# An antibody interface with a carrier domain

An aspartate in a short loop between helices is the landmark of this site, with glutamates nearby and a hydrophobic helical face alongside. The target is a carrier domain-containing protein from Actinoplanes utahensis, and the binder is an antibody Fv. Every structure and outcome here comes from computer prediction, and none from experiment.

Target: MGMGEAQPTEEAVLAMWAGILPHSPGPGVDFFDAGGQSLHLVQFLQQVYQRYRVDLEVTELFAEEFTARRAAAVIARAMEADAEVDDLADRLADLPEEEVMALLSDQTVEG

Starting binder: VH: QVQLVQSGAEVKKPGESVKVSCKASGYSFADHLMHWVRQAPGQGLEWMGWIKASSGTTQYNEKFKGRVTITADKSTSTAYMELSSLRSEDTAVYYCARFQLLHAYWGQGTTVTVSS VL: DIQMTQSPSSLSASVGDRVTITCKASQNDIILYAWYQQKPGKAPKLLISSINSQQSGVPSRFSGSGSGTDFTLTISSLQPEDFATYFCQQVFEPPITFGQGTKVEIK

Here is the predicted structure of the unmutated complex.
């Protein structure tokens, strides 16, 4: 395993927040209760995109307490959605050729 | 390619209800919020609420609470917005939309006309 | 609720002009915003978000800036395709709110 993608764990998010916020917040502390401001939030969201390649929706993050655990769960769900698409491609690769050709003939193909 | 395709235009009378559909494709529908926004003729945009299809969780603009119901069908990747007790001021184009920090996707809009 | 107030409500400009549109949020320290362009009969199109001013597929003449409650959209050299209505949006907290719009017209 080379330099693999870091997992969106509570620990990973707390580490990001420790680099952004003036003090390392404890587990279970809401980002804004820990002294987070709008500027810190932008820094966090930029790091999430850079590290995990997911484009989050802020409204979902604020639907409940904005803790590191919950933020990690939201990121993980976004990453799982992308992996589900990749798994579908792998399943198509395992089908007999005649079944793959039937599926492709039913789709709109550009070009 | 994210696409949001909405149902066709509706003409309604005051007191009736309207249900607008929004079929999503090109992403994991269940794992993201679907928003509903309306625009009355010559007016700005007004947010109505959202749904997350995986949980059925919703949030509504208080202005519409009691009249708006947002639902989703995961098996067809389709969100619905139903507005009841229609009034003439509900005449608007209704959009479904997905708002992310780097991207925004909108349906083509559904015109709802409420007239006596 | 966070209200977004745009100014001006309309403006007239010529091709090549520098255009600035402002948006003021009713609360301080809201830096999660977006700017949309809307042409008649079309859905809004995202131009600028607060976290990424280098949007793919958006001409570089569009730029956004802001601090505190005040945010601006600037078009450095107006082109014929830029005559449209522009909206600011806040995505910080529900209800999601939009500015009332600024119509940019040909002078």
């Amino acid at each position: 395993m080379g330099m693999g993608e870091a997992q969106p764990t509570e620990e990973a998010v707390l580490a990001m927040w420790a680099g952004i916020l003036p003090h390392s917040p404890g587990p279970g502390v809401d980002f804004f209760d820990a002294g987070g401001q709008s500027l810190h939030l932008v820094q966090f969201l930029q790091q999430v995109y850079q590290r995990y390649r997911v484009d989050l929706e802020v409204t979902e993050l604020f639907a409940e307490e904005f803790t590191a655990r919950r933020a990690a769960a939201v990121i993980a769900r976004a990453m799982e959605a992308d992996a589900e698409v990749d798994d579908l491609a792998d399943r198509l690769a395992d089908l007999p050729e005649e079944e793959v050709m039937a599926l492709l003939s039913d789709q709109t193909v550009e070009g | 390619q994210v696409q949001l395709v909405q149902s066709g235009a509706e003409v309604k009378k005051p007191g009736e209800s309207v249900k607008v559909s929004c079929k999503a494709s090109g992403y994991s529908f269940a794992d993201h919020l679907m928003h509903w926004v309306r625009q009355a003729p010559g007016q700005g945009l007004e947010w109505m609420g959202w749904i997350k299809a995986s949980s059925g969780t919703t949030q509504y603009n208080e202005k519409f609470k009691g009249r708006v119901t947002i639902t989703a069908d995961k098996s067809t990747s389709t969100a619905y917005m139903e507005l009841s007790s229609l009034r003439s001021e509900d005449t608007a184009v209704y959009y479904c939309a997905r708002f992310q920090l780097l991207h925004a996707y909108w349906g083509q809009g559904t015109t709802v006309t409420v007239s006596s | 609720d966070i209200q977004m107030t745009q100014s001006p409500s309309s403006l007239s400009a010529s091709v090549g002009d520098r255009v600035t549109i402002t948006c003021k949020a009713s609360q301080n320290d809201i830096i999660l915003y977006a700017w949309y362009q809307q042409k008649p009969g079309k859905a809004p199109k995202l131009l600028i978000s607060s976290i990424n001013s280098q949007q793919s597929g958006v001409p570089s003449r569009f730029s956004g800036s802001g601090s505190g409650t005040d945010f601006t959209l600037t078009i450095s050299s107006l082109q014929p395709e830029d005559f449209a209505t522009y909206f600011c949006q806040q995505v910080f907290e529900p209800p999601i709110t939009f500015g009332q719009g600024t119509k940019v017209e040909i002078k």

Numbering is sequential along each chain. Binder residues are labelled heavy-chain or light-chain, and all others belong to the target. Each step is compared with the working design, the best so far.

## The acidic loop and its surroundings

We begin with heavy-chain L33E, in CDR-H1, where the leucine lies against target Glu57 and Thr59. Carrying L33E, the binder is predicted to attach far more firmly, and this becomes the working design. The glutamate keeps those contacts and adds hydrogen bonds to Thr59 and the Glu60 backbone, while its own backbone bonds to Glu57. These gains probably outweigh the like charge of Glu57.

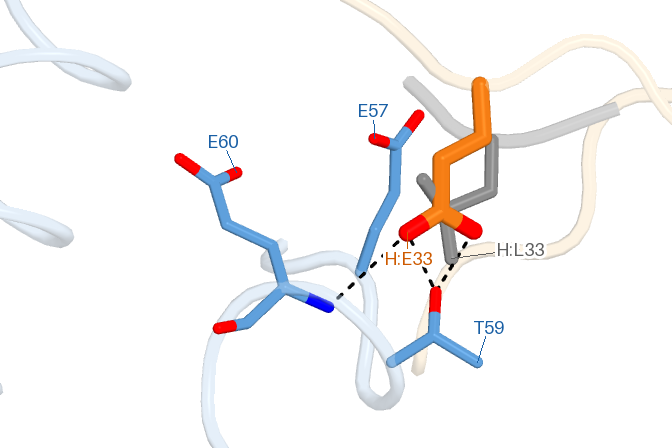
Heavy-chain L33E beside target Glu57, Thr59 and Glu60, with the old side chain gray, the new one orange and the target blue. The close-ups each come from a single predicted structure, whose polar contacts are dashed; the text goes by what most predictions agree on, which may be fewer bonds.

The next step pairs light-chain L32F and S50G. The leucine touches target Leu41, Leu45, Val58 and Phe62, while the serine grazes Val42. Introducing both is expected to leave binding intact, and the working design stays. The phenylalanine trades Val58 and Phe62 for Val42, apparently rearranging hydrophobic contact without improving it.

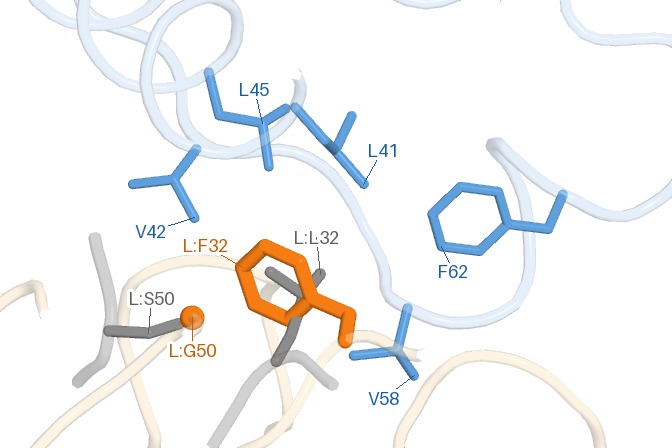
Light-chain L32F and S50G near target Leu41, Val42, Leu45, Val58 and Phe62.

Heavy-chain Q100R replaces a CDR-H3 glutamine that touches target Glu57 and bonds to the Asp55 backbone. After Q100R, the modelled binder holds on more loosely, so the glutamine remains. Arginine forms no salt bridge despite the acidic surroundings, and heavy-chain Lys52 loses its bridge to Glu60. The cost may lie in that disturbance.

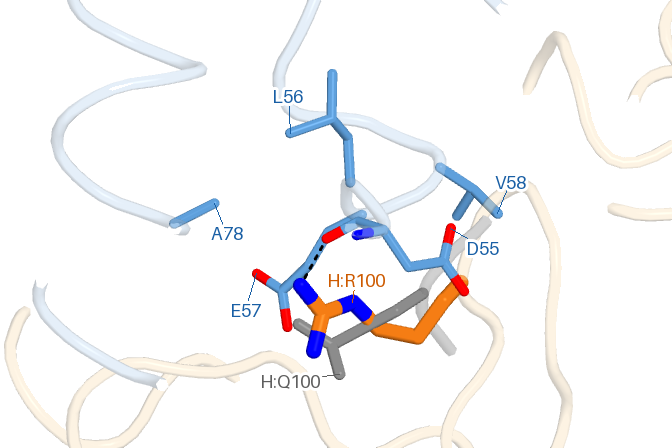
Heavy-chain Q100R beside target Asp55, Leu56 and Glu57.

Heavy-chain D31T comes with light-chain S56T. The aspartate only brushes target Glu57 and Ala81, and the serine has no lasting contact. The modelled complex suggests essentially unchanged binding, and neither edit is kept. Both threonines remain peripheral, which probably explains the tie.

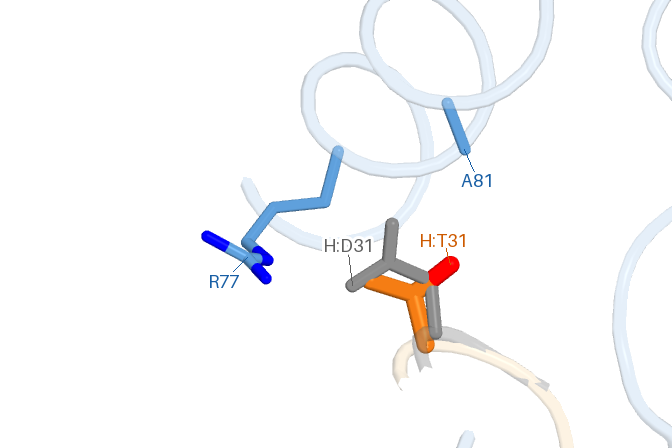
Heavy-chain D31T near target Arg77 and Ala81, with the old binder overlaid on the new pose.

Heavy-chain E33N revisits the glutamate that bonds to target Thr59 and the Glu60 backbone. Carrying E33N, the binder is predicted to attach less firmly, so the glutamate stays. Asparagine still bonds to Glu57 and Thr59 but no longer reaches Glu60. Reach seems to matter more than relieving charge repulsion.

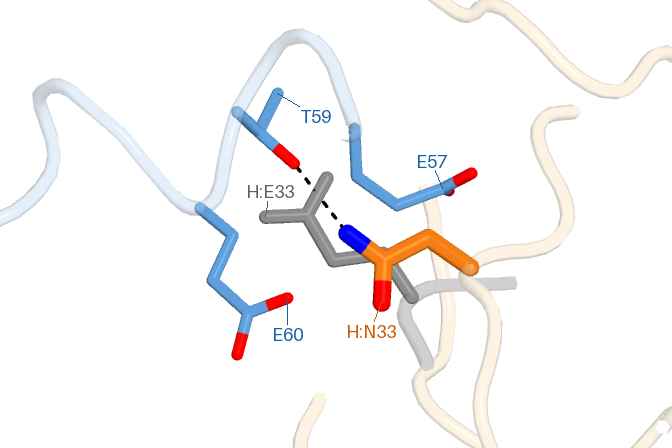
Heavy-chain E33N beside target Glu57, Thr59 and Glu60.

## Where CDR-H3 meets the target

Heavy-chain L102I is paired with light-chain I96L. The leucine rests against target Tyr49 and bonds to Asp55 through its backbone, while the isoleucine makes no steady contact. Introducing the pair is predicted to raise binding, and both enter the working design. Heavy-chain Ile102 preserves the old contacts, light-chain Leu96 reaches Val58, and heavy-chain Gln100 gains a bond to Glu57. A closer fit is plausible, but neither edit can take the credit alone.

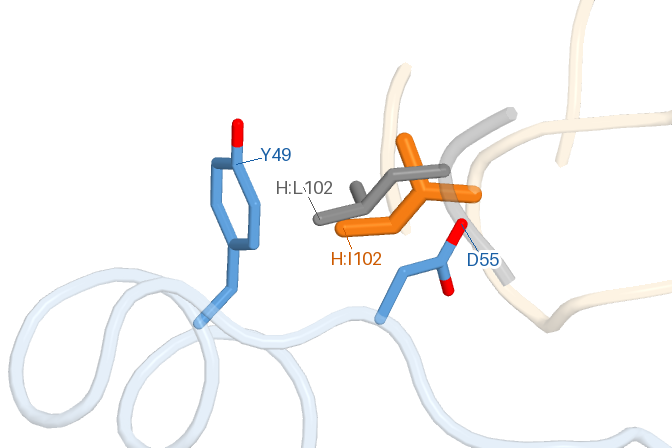
Heavy-chain L102I beside target Tyr49 and Asp55.

Heavy-chain L101H alters a leucine that nestles among target Leu45, Leu56 and Val58, with backbone bonds to Asp55 and Leu56. After L101H, the predicted hold is looser, and the edit is dropped. Histidine keeps the same partners, but its bulky polar ring adds no hydrogen bond and may suit this greasy spot poorly.

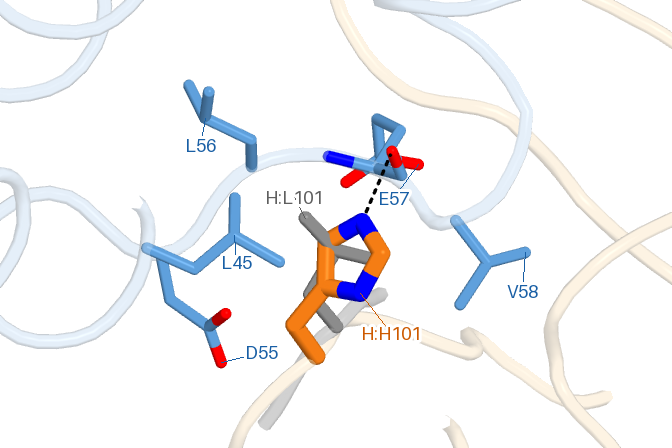
Heavy-chain L101H among target Leu45, Asp55, Leu56 and Val58.

Heavy-chain L101S changes that leucine again, together with heavy-chain H32Y, whose histidine bonds to target Glu57. The modelled complex suggests about the same binding, so the working design stands. Serine gives up hydrophobic contact but bonds through its hydroxyl to Asp55 and the Leu56 backbone, perhaps an even exchange. The tyrosine reaches Asp82.

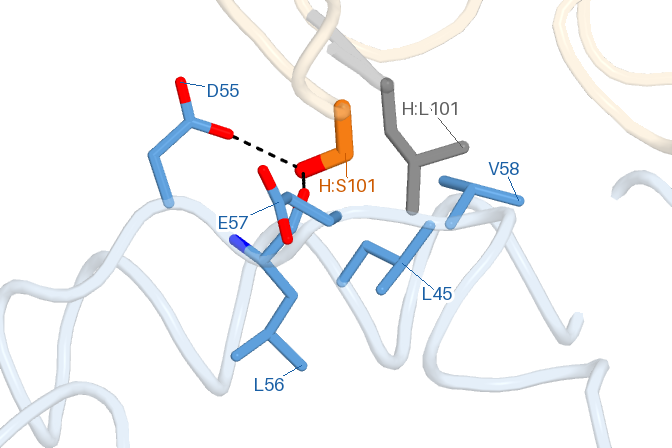
Heavy-chain L101S near target Leu45, Asp55, Leu56 and Val58.

## The flanking helices

Heavy-chain H32Y now joins light-chain I51V and F92L. The histidine bonds to target Glu57, the isoleucine touches Val42, Leu45 and Gln46, and the phenylalanine touches Phe32, Leu41 and Phe62. Carrying all three, the binder is expected to attach less firmly, and the set is discarded. The valine loses Val42 and the leucine retains only Phe62, so thinner hydrophobic coverage is a likely cause.

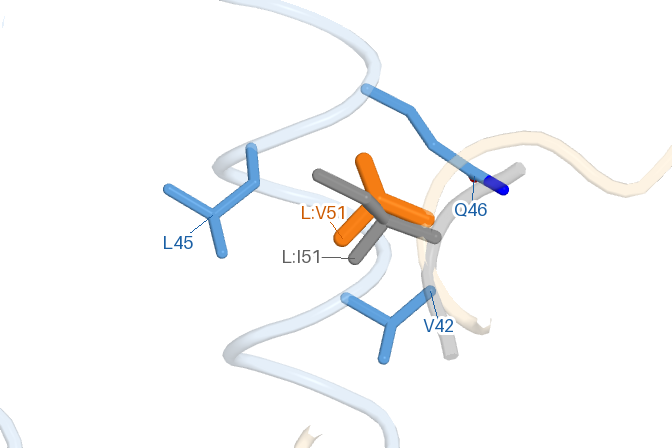
Light-chain I51V beside target Val42, Leu45 and Gln46.

Heavy-chain H32Y alone replaces the histidine bonded to target Glu57. Introducing it is predicted to leave binding intact, and it is not adopted. Tyrosine swaps that hydrogen bond for one to Asp82 and leans against Glu57 and Ala81. The tie points to the light-chain pair as the trouble in the previous step.

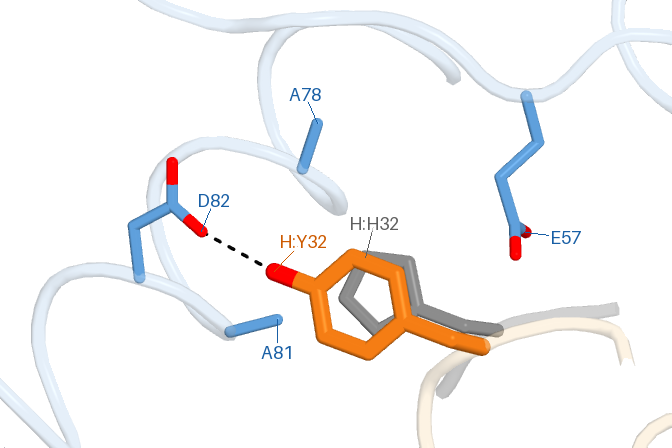
Heavy-chain H32Y near target Glu57, Ala81 and Asp82.

Heavy-chain R98K and F99W come with light-chain L32Y. The arginine forms a salt bridge with target Glu57, the phenylalanine touches Val58 and shares a backbone bond with it, and the leucine meets Leu41 and Phe62. After these edits, the modelled binder holds on more loosely, and none is kept. The pose shifts, the lysine and tyrosine find no stable partners, and the tryptophan loses the backbone bond. Any of these could contribute.

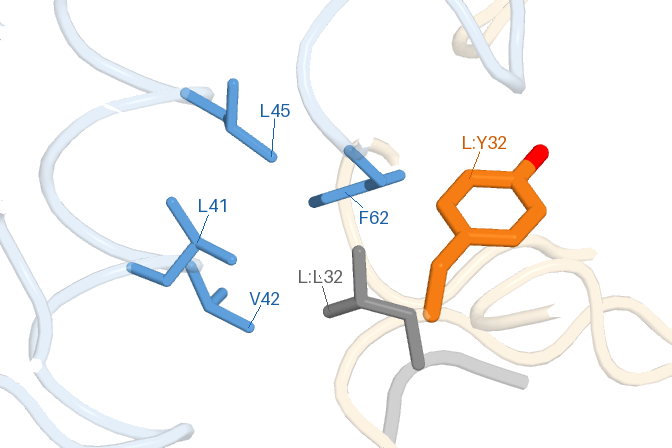
Light-chain L32Y near target Leu41, Val42, Leu45 and Phe62.

Heavy-chain H32Y and F99M replace the histidine at target Glu57 and the phenylalanine at Val58. The modelled complex suggests looser binding, so both are set aside. Methionine only skims Val58 and lacks the backbone bond. Since H32Y alone is neutral, losing the phenylalanine is the likelier cause.

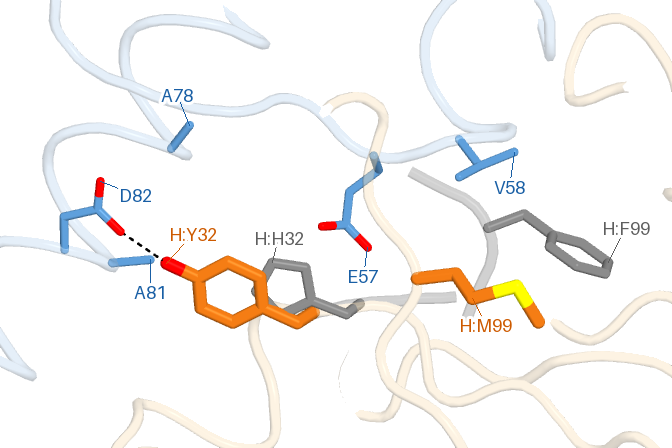
Heavy-chain H32Y and F99M near target Glu57, Val58, Ala81 and Asp82.

## Across both variable domains

Heavy-chain K52Q accompanies light-chain I31T and I51F. The lysine forms a salt bridge with target Glu60, light-chain Ile31 bonds to Ser38 through its backbone, and light-chain Ile51 touches Val42, Leu45 and Gln46. Carrying this trio, the binder is predicted to attach far less firmly, and the working design stays. The pose moves, the glutamine loses contact, and the phenylalanine lacks its predecessor's backbone bond to Gln46, though the threonine still engages Ser38. Lost charge pairing and added bulk are both suspects.

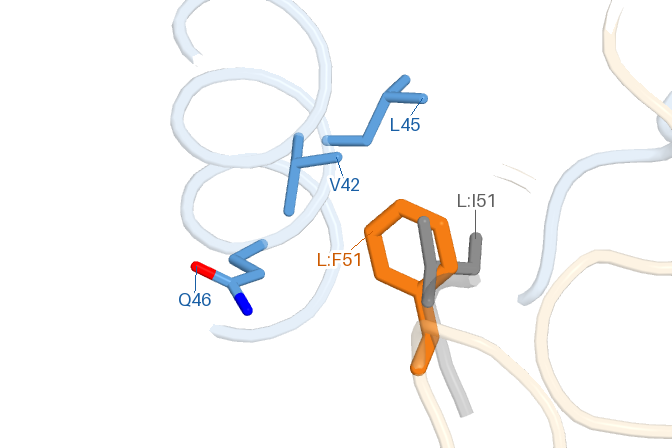
Light-chain I51F beside target Val42, Leu45 and Gln46.

Heavy-chain Q100Y replaces the glutamine, now bonded to target Glu57 and the Asp55 backbone. Introducing Q100Y is expected to leave binding about level, and it is not retained. In a shifted pose, the ring lies along Asp55, Leu56 and Glu57, perhaps making up for the lost bonds. Size alone therefore seems not to explain the arginine result.

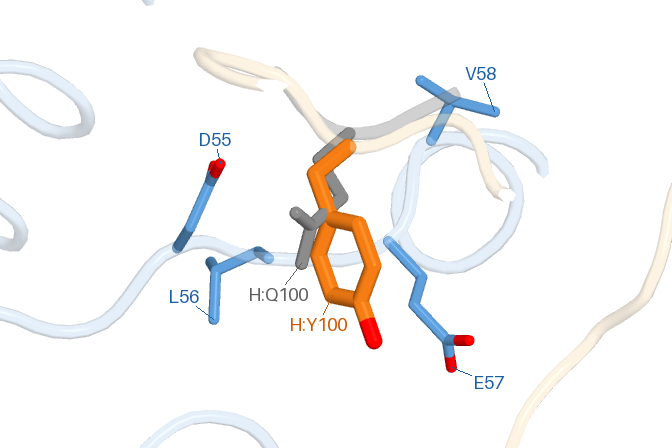
Heavy-chain Q100Y along target Asp55, Leu56 and Glu57.

Heavy-chain I102P is combined with light-chain D29K and S50T. The isoleucine touches target Tyr49 and bonds to Asp55, while the aspartate and serine graze Ser38 and Val42, respectively. After these edits, the predicted hold is far looser, and all are rejected. No reliable arrangement of the complex emerges. Proline has no backbone NH to offer Asp55, a plausible but unisolated cause.

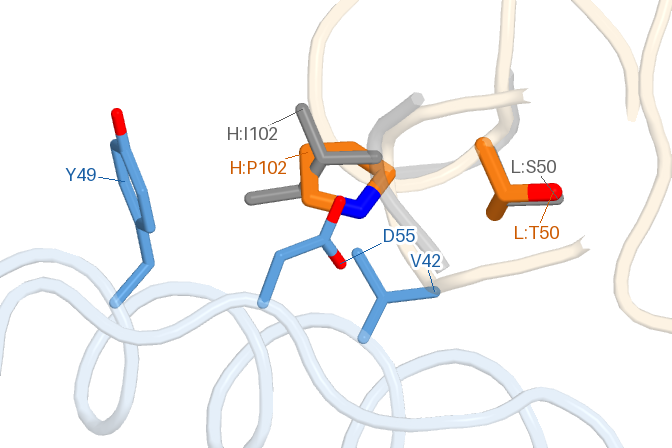
Heavy-chain I102P and light-chain S50T near target Val42, Tyr49 and Asp55, with the variant overlaid on the earlier design's pose.

Heavy-chain H32Y and L101S return with light-chain I51V. The histidine bonds to target Glu57, the leucine touches Leu45, Leu56 and Val58, and the isoleucine touches Val42, Leu45 and Gln46. The modelled complex suggests tighter binding, and all three join the working design. The pose shifts, with the tyrosine bonding to Asp82 and the serine bonding to Asp55 and Leu56 while touching Leu45. Because the heavy-chain pair alone ties, the smaller valine seems to tip the balance in this combination, perhaps by letting the domains settle differently.

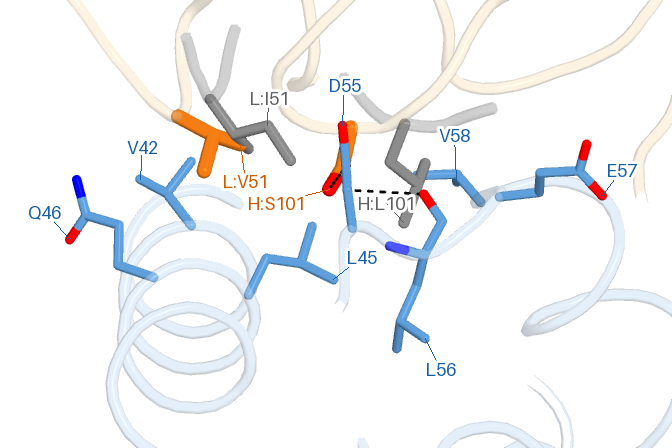
Heavy-chain L101S and light-chain I51V near target Leu45, Gln46, Asp55 and Leu56.

## CDR-H1 and the C-terminal region

Heavy-chain Y27Q, S28N and I102L come together. The tyrosine brushes target Val85 and Val109, the serine touches Ala81, and the isoleucine meets Tyr49 and Asp55. Carrying them, the binder is predicted to attach less firmly, so none is adopted. The contacts hardly change and do not explain the decline.

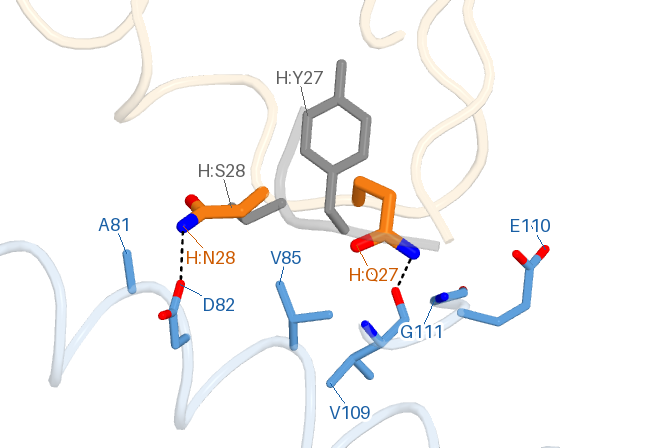
Heavy-chain S28N and Y27Q near target Ala81, Val85 and Val109.

Heavy-chain F29H, A30P and F99I alter residues that now only graze target Val109, Glu110 and Glu57, respectively. Introducing them is expected to lower binding, and the working design stands. The histidine reaches Ala81, but the pose shifts and heavy-chain Tyr32 loses its contact with Glu57. The old residues may help shape their loops.

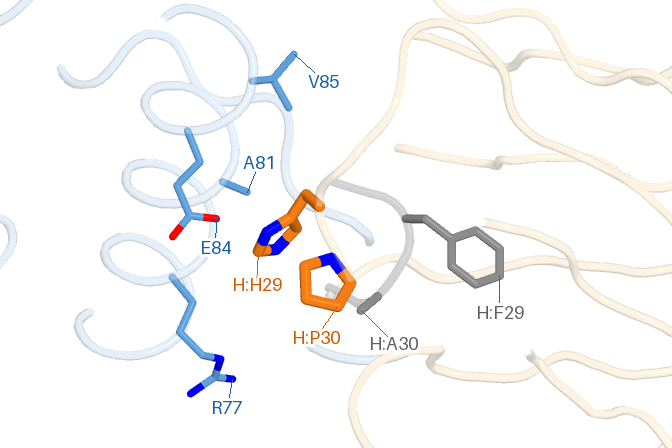
Heavy-chain F29H and A30P near target Arg77, Ala81, Glu84 and Val85, with the old binder overlaid on the new pose.

## The whole interface

The best design carries heavy-chain H32Y, L33E, L101S and L102I with light-chain I51V and I96L. It is predicted to bind far better than the start, with a confidently modelled interface.

Final binder: VH: QVQLVQSGAEVKKPGESVKVSCKASGYSFADYEMHWVRQAPGQGLEWMGWIKASSGTTQYNEKFKGRVTITADKSTSTAYMELSSLRSEDTAVYYCARFQSIHAYWGQGTTVTVSS VL: DIQMTQSPSSLSASVGDRVTITCKASQNDIILYAWYQQKPGKAPKLLISSVNSQQSGVPSRFSGSGSGTDFTLTISSLQPEDFATYFCQQVFEPPLTFGQGTKVEIK

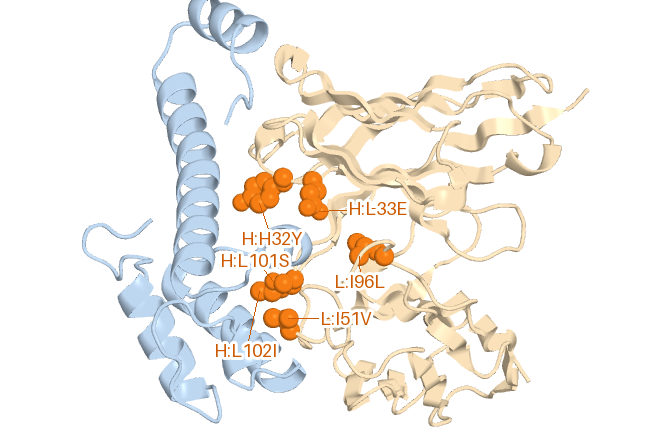
The final complex, with the target pale blue, the binder pale orange and side chains that differ from the start as orange spheres.

At the acidic loop, the predictions favor hydrogen bonding. Target Asp55 accepts backbone bonds from heavy-chain positions 101 to 103, with a small hydroxyl at 101 in the best combination and isoleucine at 102 against Tyr49. Heavy-chain position 33 prefers glutamate beside Thr59, heavy-chain Lys52 pairs with Glu57 and Glu60, and heavy-chain Tyr32 reaches Asp82.

On the helical face, the predictions favor hydrophobic cover from light-chain Leu32, Val51 and Phe92 over target Leu41, Leu45, Val58 and Phe62. They argue against asparagine at heavy-chain 33, arginine at 100 and histidine at 101. With less certainty, since those edits come in groups, they also discourage replacing heavy-chain Phe99 or Lys52, placing proline at heavy-chain 102, or enlarging light-chain 51.